# Mutations in a minibinder against the valyl-tRNA synthetase modifier

A helical tyrosine of the target, the valyl-tRNA synthetase modifier, stands out in the binding site: in the starting model, an arginine, a lysine and a phenylalanine from the second helix of a 65-residue minibinder all rest against it. Every structure and outcome described here is computed rather than measured.

Target sequence: MQCLTHVMKLVAVLSTLLYLSNPLAASLVVDENYCNGVALIAHATAEARQRKTPILQWEENLRSLKGYGVKNKDNVLYNVLPAAIKEVHVVYSRRQSPRDAYVTSFKTCMDNNYGKAVVVK

Starting binder sequence: MKKSPERERLLAALAELDEAGAEVERTGSAEARRALASVRKRVFAQFREVFKEMNEELREILRSA

Predicted starting complex, target first:
């Protein structure tokens, strides 16, 4: 029994070390600042909807930011934009207020993605 | 959401992006495209300022939500 318990602990430690040593080049880990970035764009998205900006125009405005810092994987905006763009349709269709969009987006990001590596395509 | 200068400047820049994008759509002019490019640079700069810091006020909002 005790030998099996030690083996299980060793496997858990080795699995953690293997995960941490995964060669993901230039990846960002989701943290509070990342989720704040996503949420602030969700806030701005709700403001764009209140201004009656067509959703496709707003999506293009956000996508147009992608070229700035594209060669620097440490660029915060480069890593946040894909996630923020995915939320545009939800914010528009639910007609969220800017505060509701911010709070919901931040909470969802923290609940679901905190600590995970950002995969940027 | 607590008001901080960095957040307010970022949100203002994103509203400017919307206005500049609409002007490019309306006119298609080179002047409008240059203005849009300038606004994009400001959005990037303001986002870097916000992202560098996490503040206690954001954490308080999370606890009260």
């Amino acid at each position: 029994m005790q030998c099996l318990t030690h083996v299980m602990k060793l496997v858990a430690v080795l699995s953690t070390l293997l995960y941490l040593s995964n060669p993901l080049a230039a990846s960002l880990v989701v943290d509070e600042n990342y989720c704040n970035g996503v949420a602030l764009i969700a806030h701005a998205t709700a403001e764009a909807r209140q201004r009656k900006t067509p959703i496709l125009q707003w999506e293009e405005n956000l996508r147009s930011l992608k070229g700035y810092g594209v060669k620097n994987k440490d660029n915060v905006l480069y890593n946040v934009l894909p996630a923020a763009i995915k939320e545009v349709h939800v914010v528009y269709s639910r007609r969220q207020s800017p505060r509701d969009a911010y709070v919901t987006s931040f909470k969802t990001c923290m609940d679901n993605n905190y600590g995970k590596a950002v995969v940027v395509k | 959401m607590k008001k901080s200068p960095e957040r307010e400047r970022l949100l203002a820049a994103l509203a400017e992006l919307d206005e500049a994008g609409a002007e490019v759509e309306r006119t298609g002019s080179a002047e409008a495209r240059r203005a849009l490019a300038s606004v994009r640079k400001r959005v990037f700069a303001q986002f870097r300022e916000v992202f560098k810091e996490m503040n206690e006020e954001l954490r308080e909002i999370l606890r009260s939500a």

Each mutant is compared with its parent, the best design up to that point. Mutation positions refer to the binder.

## F to Y at position 47

When it comes to F to Y at position 47, predicted binding gets far worse. In the parent, this helix 2 ring lies against target G37, I41, V76, L77 and V80, whereas the mutant cannot be placed reliably. A hydroxyl may be costly on this nonpolar patch, at least in this parent. F47 is retained.

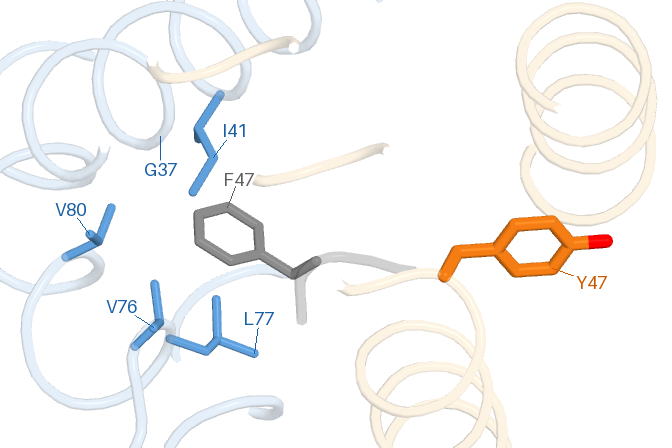
F to Y at position 47, overlaid on the parent's pose, with the old side chain gray, the new one orange and target G37, I41, V76, L77 and V80 blue. Throughout, dashed lines are the polar contacts of just the one model drawn; some don't hold up in repeat predictions, and the text doesn't count them.

## V to I at position 43, F to R at position 51 and L to Y at position 62

The binder bearing these three mutations is predicted to stick to the target better than the parent. Binder I43 keeps the contact with target L65, and binder R51 lies against target N33 and V76, as the phenylalanine does.

On helix 3, Y62 preserves the contact with target F106, reaches M110 and hydrogen bonds to D111. This makes it a plausible source of the gain, although no mutation is isolated and contacts also shift along helix 1. The mutant becomes the parent.

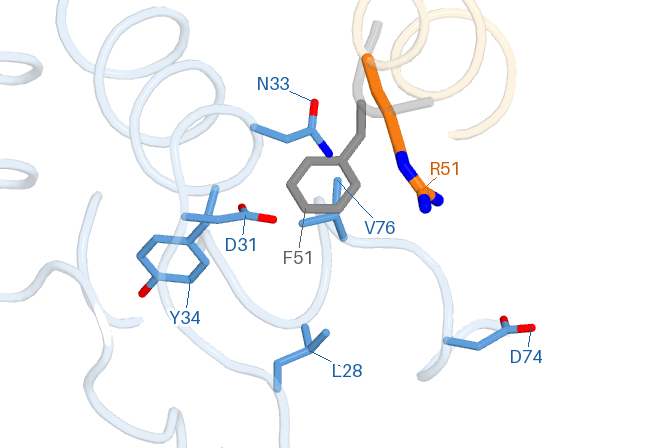
F to R at position 51, with target N33, Y34, D74 and V76.

## I to L at position 43 and F to I at position 44

Here I to L at position 43 and F to I at position 44 are examined together, and modelled binding is diminished. Binder L43 still meets target L65. The parent's F44 spreads across target L65, Y68, G69, N72, N75, L77 and Y78, while I44 keeps only Y68 and N75 and lacks the backbone hydrogen bond to N75. Altered side-chain branching at either position could be responsible. Neither mutation is kept.

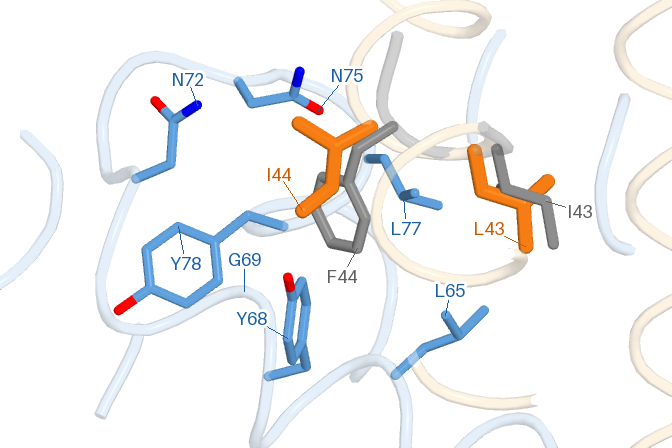
I to L at position 43 and F to I at position 44, with target L65, Y68, N75 and L77.

## L to Y at position 14, R to E at position 51 and L to K at position 58

Given these three mutations, predicted binding drops sharply. The binder shifts on the target, and Y14 only grazes target L40, I41 and L77, where the leucine sits against I41 and A44. Binder E51 loses hold of target N33 and V76, and binder K58 leaves target N36, Y102 and F106. Both the added bulk and the altered charges may contribute. The parent stands.

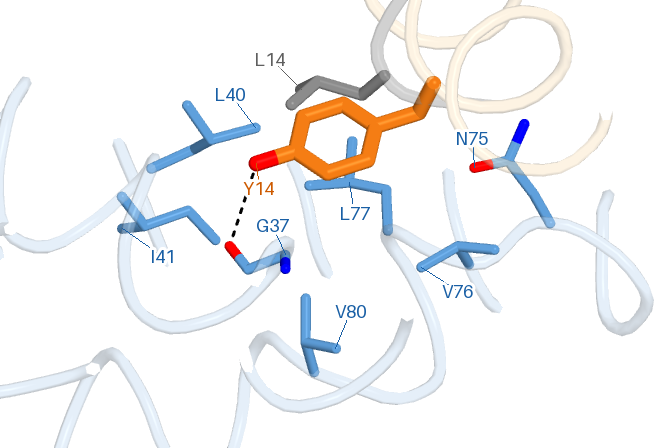
L to Y at position 14, with the parent overlaid on the new pose beside target L40, I41 and L77.

## R to T at position 40

With R to T at position 40, computed binding stays about where it is. The threonine still touches target L65 and Y68 but gives up the hydrogen bond to S64. That bond may be worth little, or a new salt bridge from binder R48 to target D74 may offset it. R40 remains.

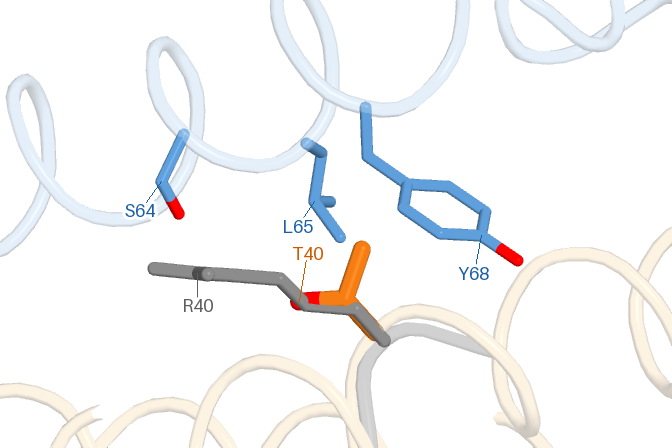
R to T at position 40, with target S64, L65 and Y68.

## R to W at position 7

The binder bearing R to W at position 7 is expected to hold the target less well than the parent. Both side chains reach from helix 1 to target L40 and Y102, but only arginine hydrogen bonds to Y102. The indole's nonpolar surface apparently does not make up for that bond, and R7 stays.

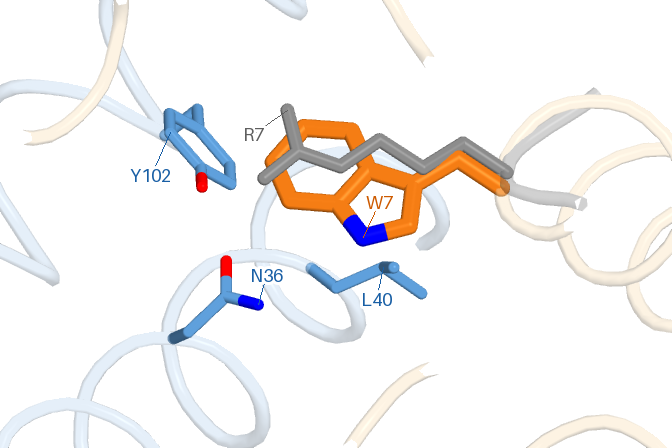
R to W at position 7, with target N36, L40 and Y102.

## K to F at position 3

Here K to F at position 3 is examined, and predicted binding is enhanced. The lysine, in the N-terminal loop, has no lasting contact, whereas phenylalanine settles against target L40, H43 and Y102. Covering this leucine and the nearby rings probably supplies the gain. Elsewhere, binder R48 pairs with target D74 and binder N55 hydrogen bonds to target N33, while helix 3 loses some packing. F3 is carried forward.

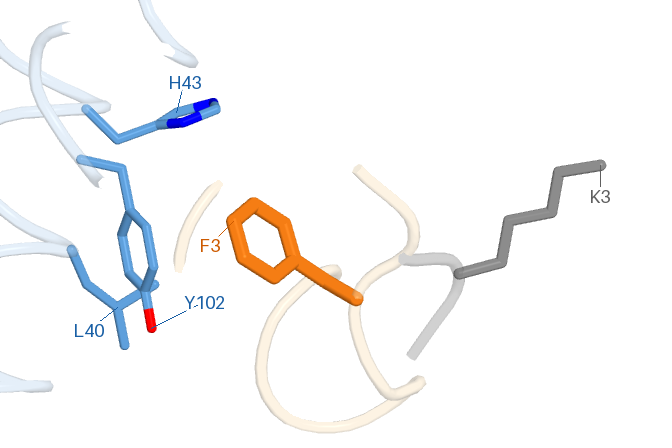
K to F at position 3, with target L40, H43 and Y102.

## F to Y at position 47 and M to S at position 54

Given F to Y at position 47 and M to S at position 54, modelled binding rises. Y47 lies against target G37, V76 and L77, though no longer V80, and loop position 54 has no stable contact before or after. Binder R7 gains a hydrogen bond to target N36, and binder L11 trades target L40 for A44.

These contacts do not explain why Y47 fares so differently than in the starting design; the intervening mutations or S54 may accommodate it. Both mutations enter the parent.

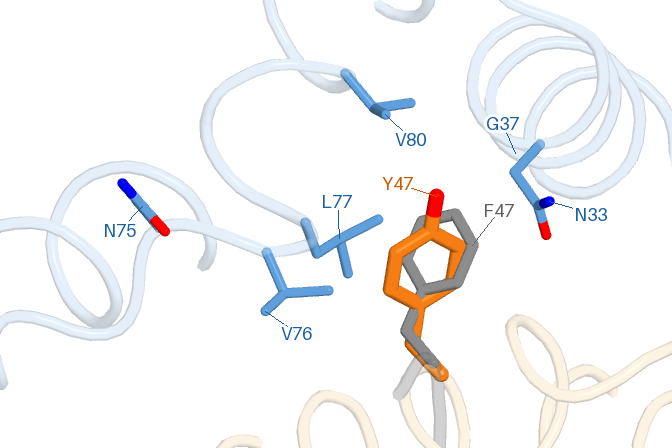
F to Y at position 47, with target G37, V76, L77 and V80.

## I to L at position 61 and Y to F at position 62

When it comes to I to L at position 61 with Y to F at position 62, predicted binding gets far worse. No dependable placement emerges for the mutant. In the parent, both residues lean on target F106, and Y62 also meets target K107, M110 and D111. Phenylalanine cannot hydrogen bond to D111, a likely cost, but the change at position 61 may share the blame. Both are discarded.

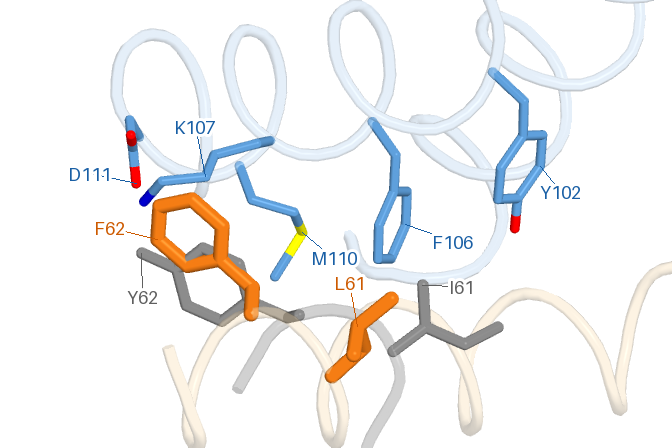
I to L at position 61 and Y to F at position 62, overlaid on the parent's pose, with target F106, K107, M110 and D111.

## L to D at position 58

The binder bearing L to D at position 58 is predicted to stick far less well than the parent. The helix 3 leucine rests against target E32, N33 and N36, while the mutant's position on the target is uncertain. Aspartate probably sacrifices packing and brings a like charge close to E32. L58 is retained.

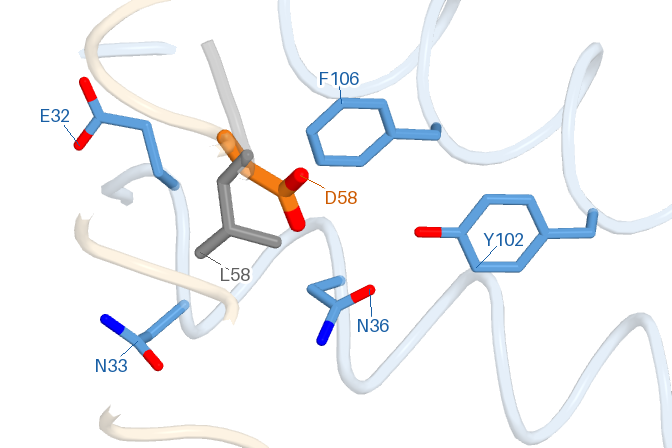
L to D at position 58, overlaid on the parent's pose, with target E32, N33 and N36.

## A to L at position 13 and K to E at position 41

Here A to L at position 13 and K to E at position 41 are examined, and computed binding is essentially unaffected. Position 13 makes no consistent contact with either side chain, and position 41 only brushes target Y68 whatever its charge. Both appear peripheral, and the parent is unchanged.

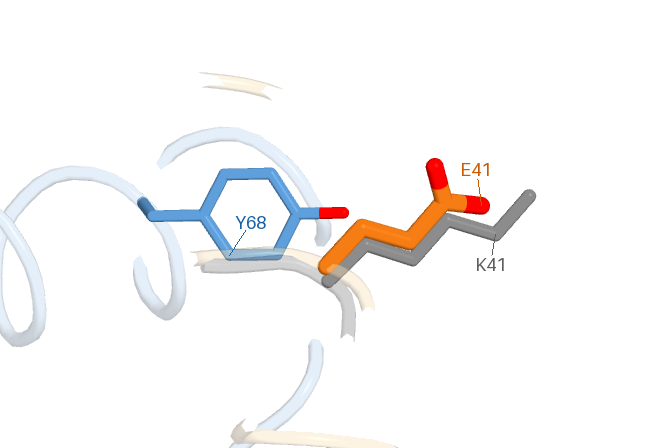
K to E at position 41, with target Y68.

## L to E at position 11

Given L to E at position 11, predicted binding drops steeply. The helix 1 leucine covers target H43 and A44, and the mutant yields no trustworthy complex. A carboxylate is probably costly to bury there, and target E47 may repel it. L11 stays.

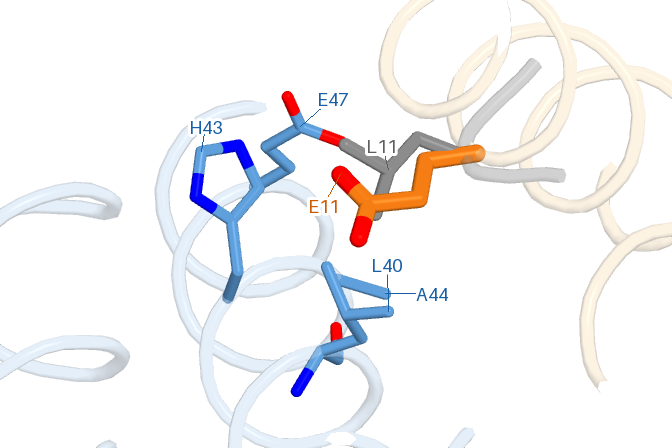
L to E at position 11, overlaid on the parent's pose, with target L40, H43, A44 and E47.

## R to K at position 48 and A to Q at position 65

With R to K at position 48 and A to Q at position 65, modelled binding stays much the same. The arginine forms a salt bridge with target D74 and touches V76, while lysine merely skims D74. The binder's last residue moves from target K107 to V103. The salt bridge seems dispensable, but neither mutation is adopted.

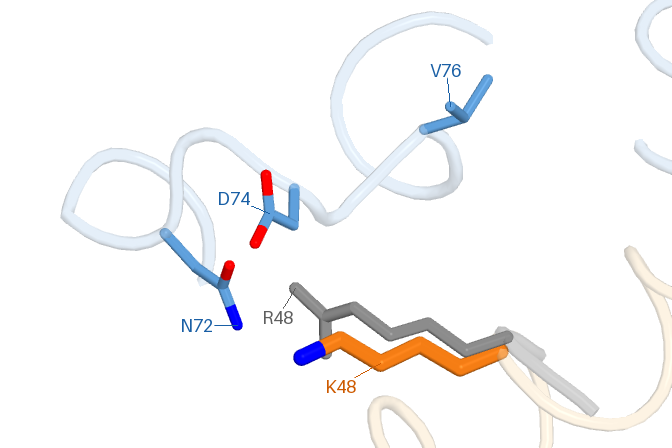
R to K at position 48, with target N72, D74 and V76.

## F to S at position 44

The binder bearing F to S at position 44 is expected to stick about as well as the parent. Serine exchanges the ring's packing against target L65, Y68, G69, D74 and L77 for a hydrogen bond to D74. That bond may compensate, or the ring may contribute less than its footprint suggests. Ring loss alone is therefore a doubtful explanation for the earlier mutant containing I44. F44 remains.

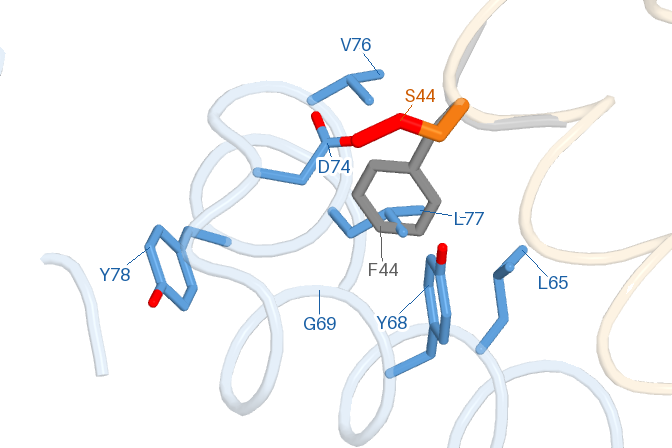
F to S at position 44, with target L65, Y68, G69, D74 and L77.

## F to Y at position 44

Here F to Y at position 44 is examined, and predicted binding is little affected. Tyrosine keeps the ring's contacts, adds target Y78 and hydrogen bonds to the backbone of target L65 and G69. The new bonds may only repay the cost of taking the hydroxyl out of water. The parent is kept.

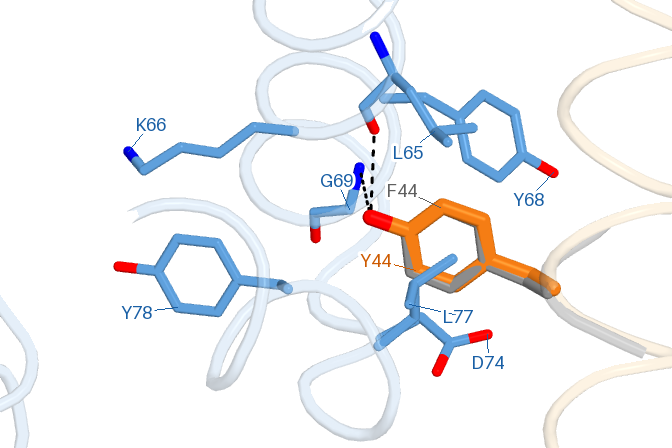
F to Y at position 44, with target L65, Y68, G69 and Y78.

## Y to K at position 62

Given Y to K at position 62, computed binding falls sharply. The mutant has no reliable bound arrangement. Lysine could in principle pair with target D111, but it lacks the ring that covers target F106 and M110 and may be repelled by K107. Y62 is retained.

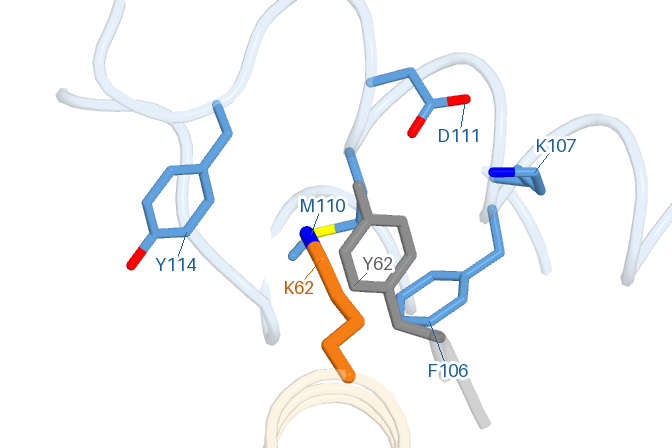
Y to K at position 62, overlaid on the parent's pose, with target F106, K107, M110 and D111.

## The resulting design and what the target favors

The best design differs from the start by F3, I43, Y47, R51, S54 and Y62. It is predicted to bind far better, and its interface is modelled with confidence.

Final binder sequence: MKFSPERERLLAALAELDEAGAEVERTGSAEARRALASVRKRIFAQYREVRKESNEELREIYRSA

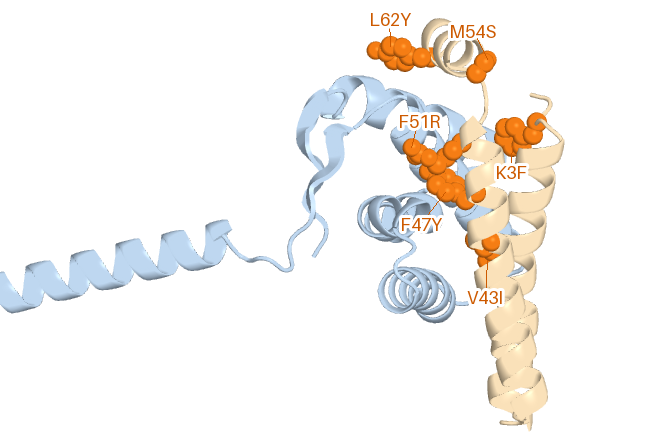
The final complex, with the target pale blue, the binder pale orange and side chains that differ from the start as orange spheres.

Near the binder's N terminus, the predictions favor phenylalanine at position 3 against target L40, H43 and Y102, a hydrogen-bonding arginine at 7, and leucine at 11 over target H43 and A44. Binder D18 forms a salt bridge with target R51, though its importance is untested. On helix 3, they favor leucine at 58 and tyrosine at 62, whose ring covers target F106 and M110 while it hydrogen bonds to D111.

On helix 2, an aromatic residue at 47 covers target G37, V76 and L77, with the choice of ring depending on the rest of the sequence. Position 44 accepts phenylalanine, tyrosine or serine, and positions 40, 41 and 48 tolerate the substitutions tried. The predictions argue most strongly against charged replacements at 11, 58 and 62, and they caution against even conservative paired changes at 61 and 62.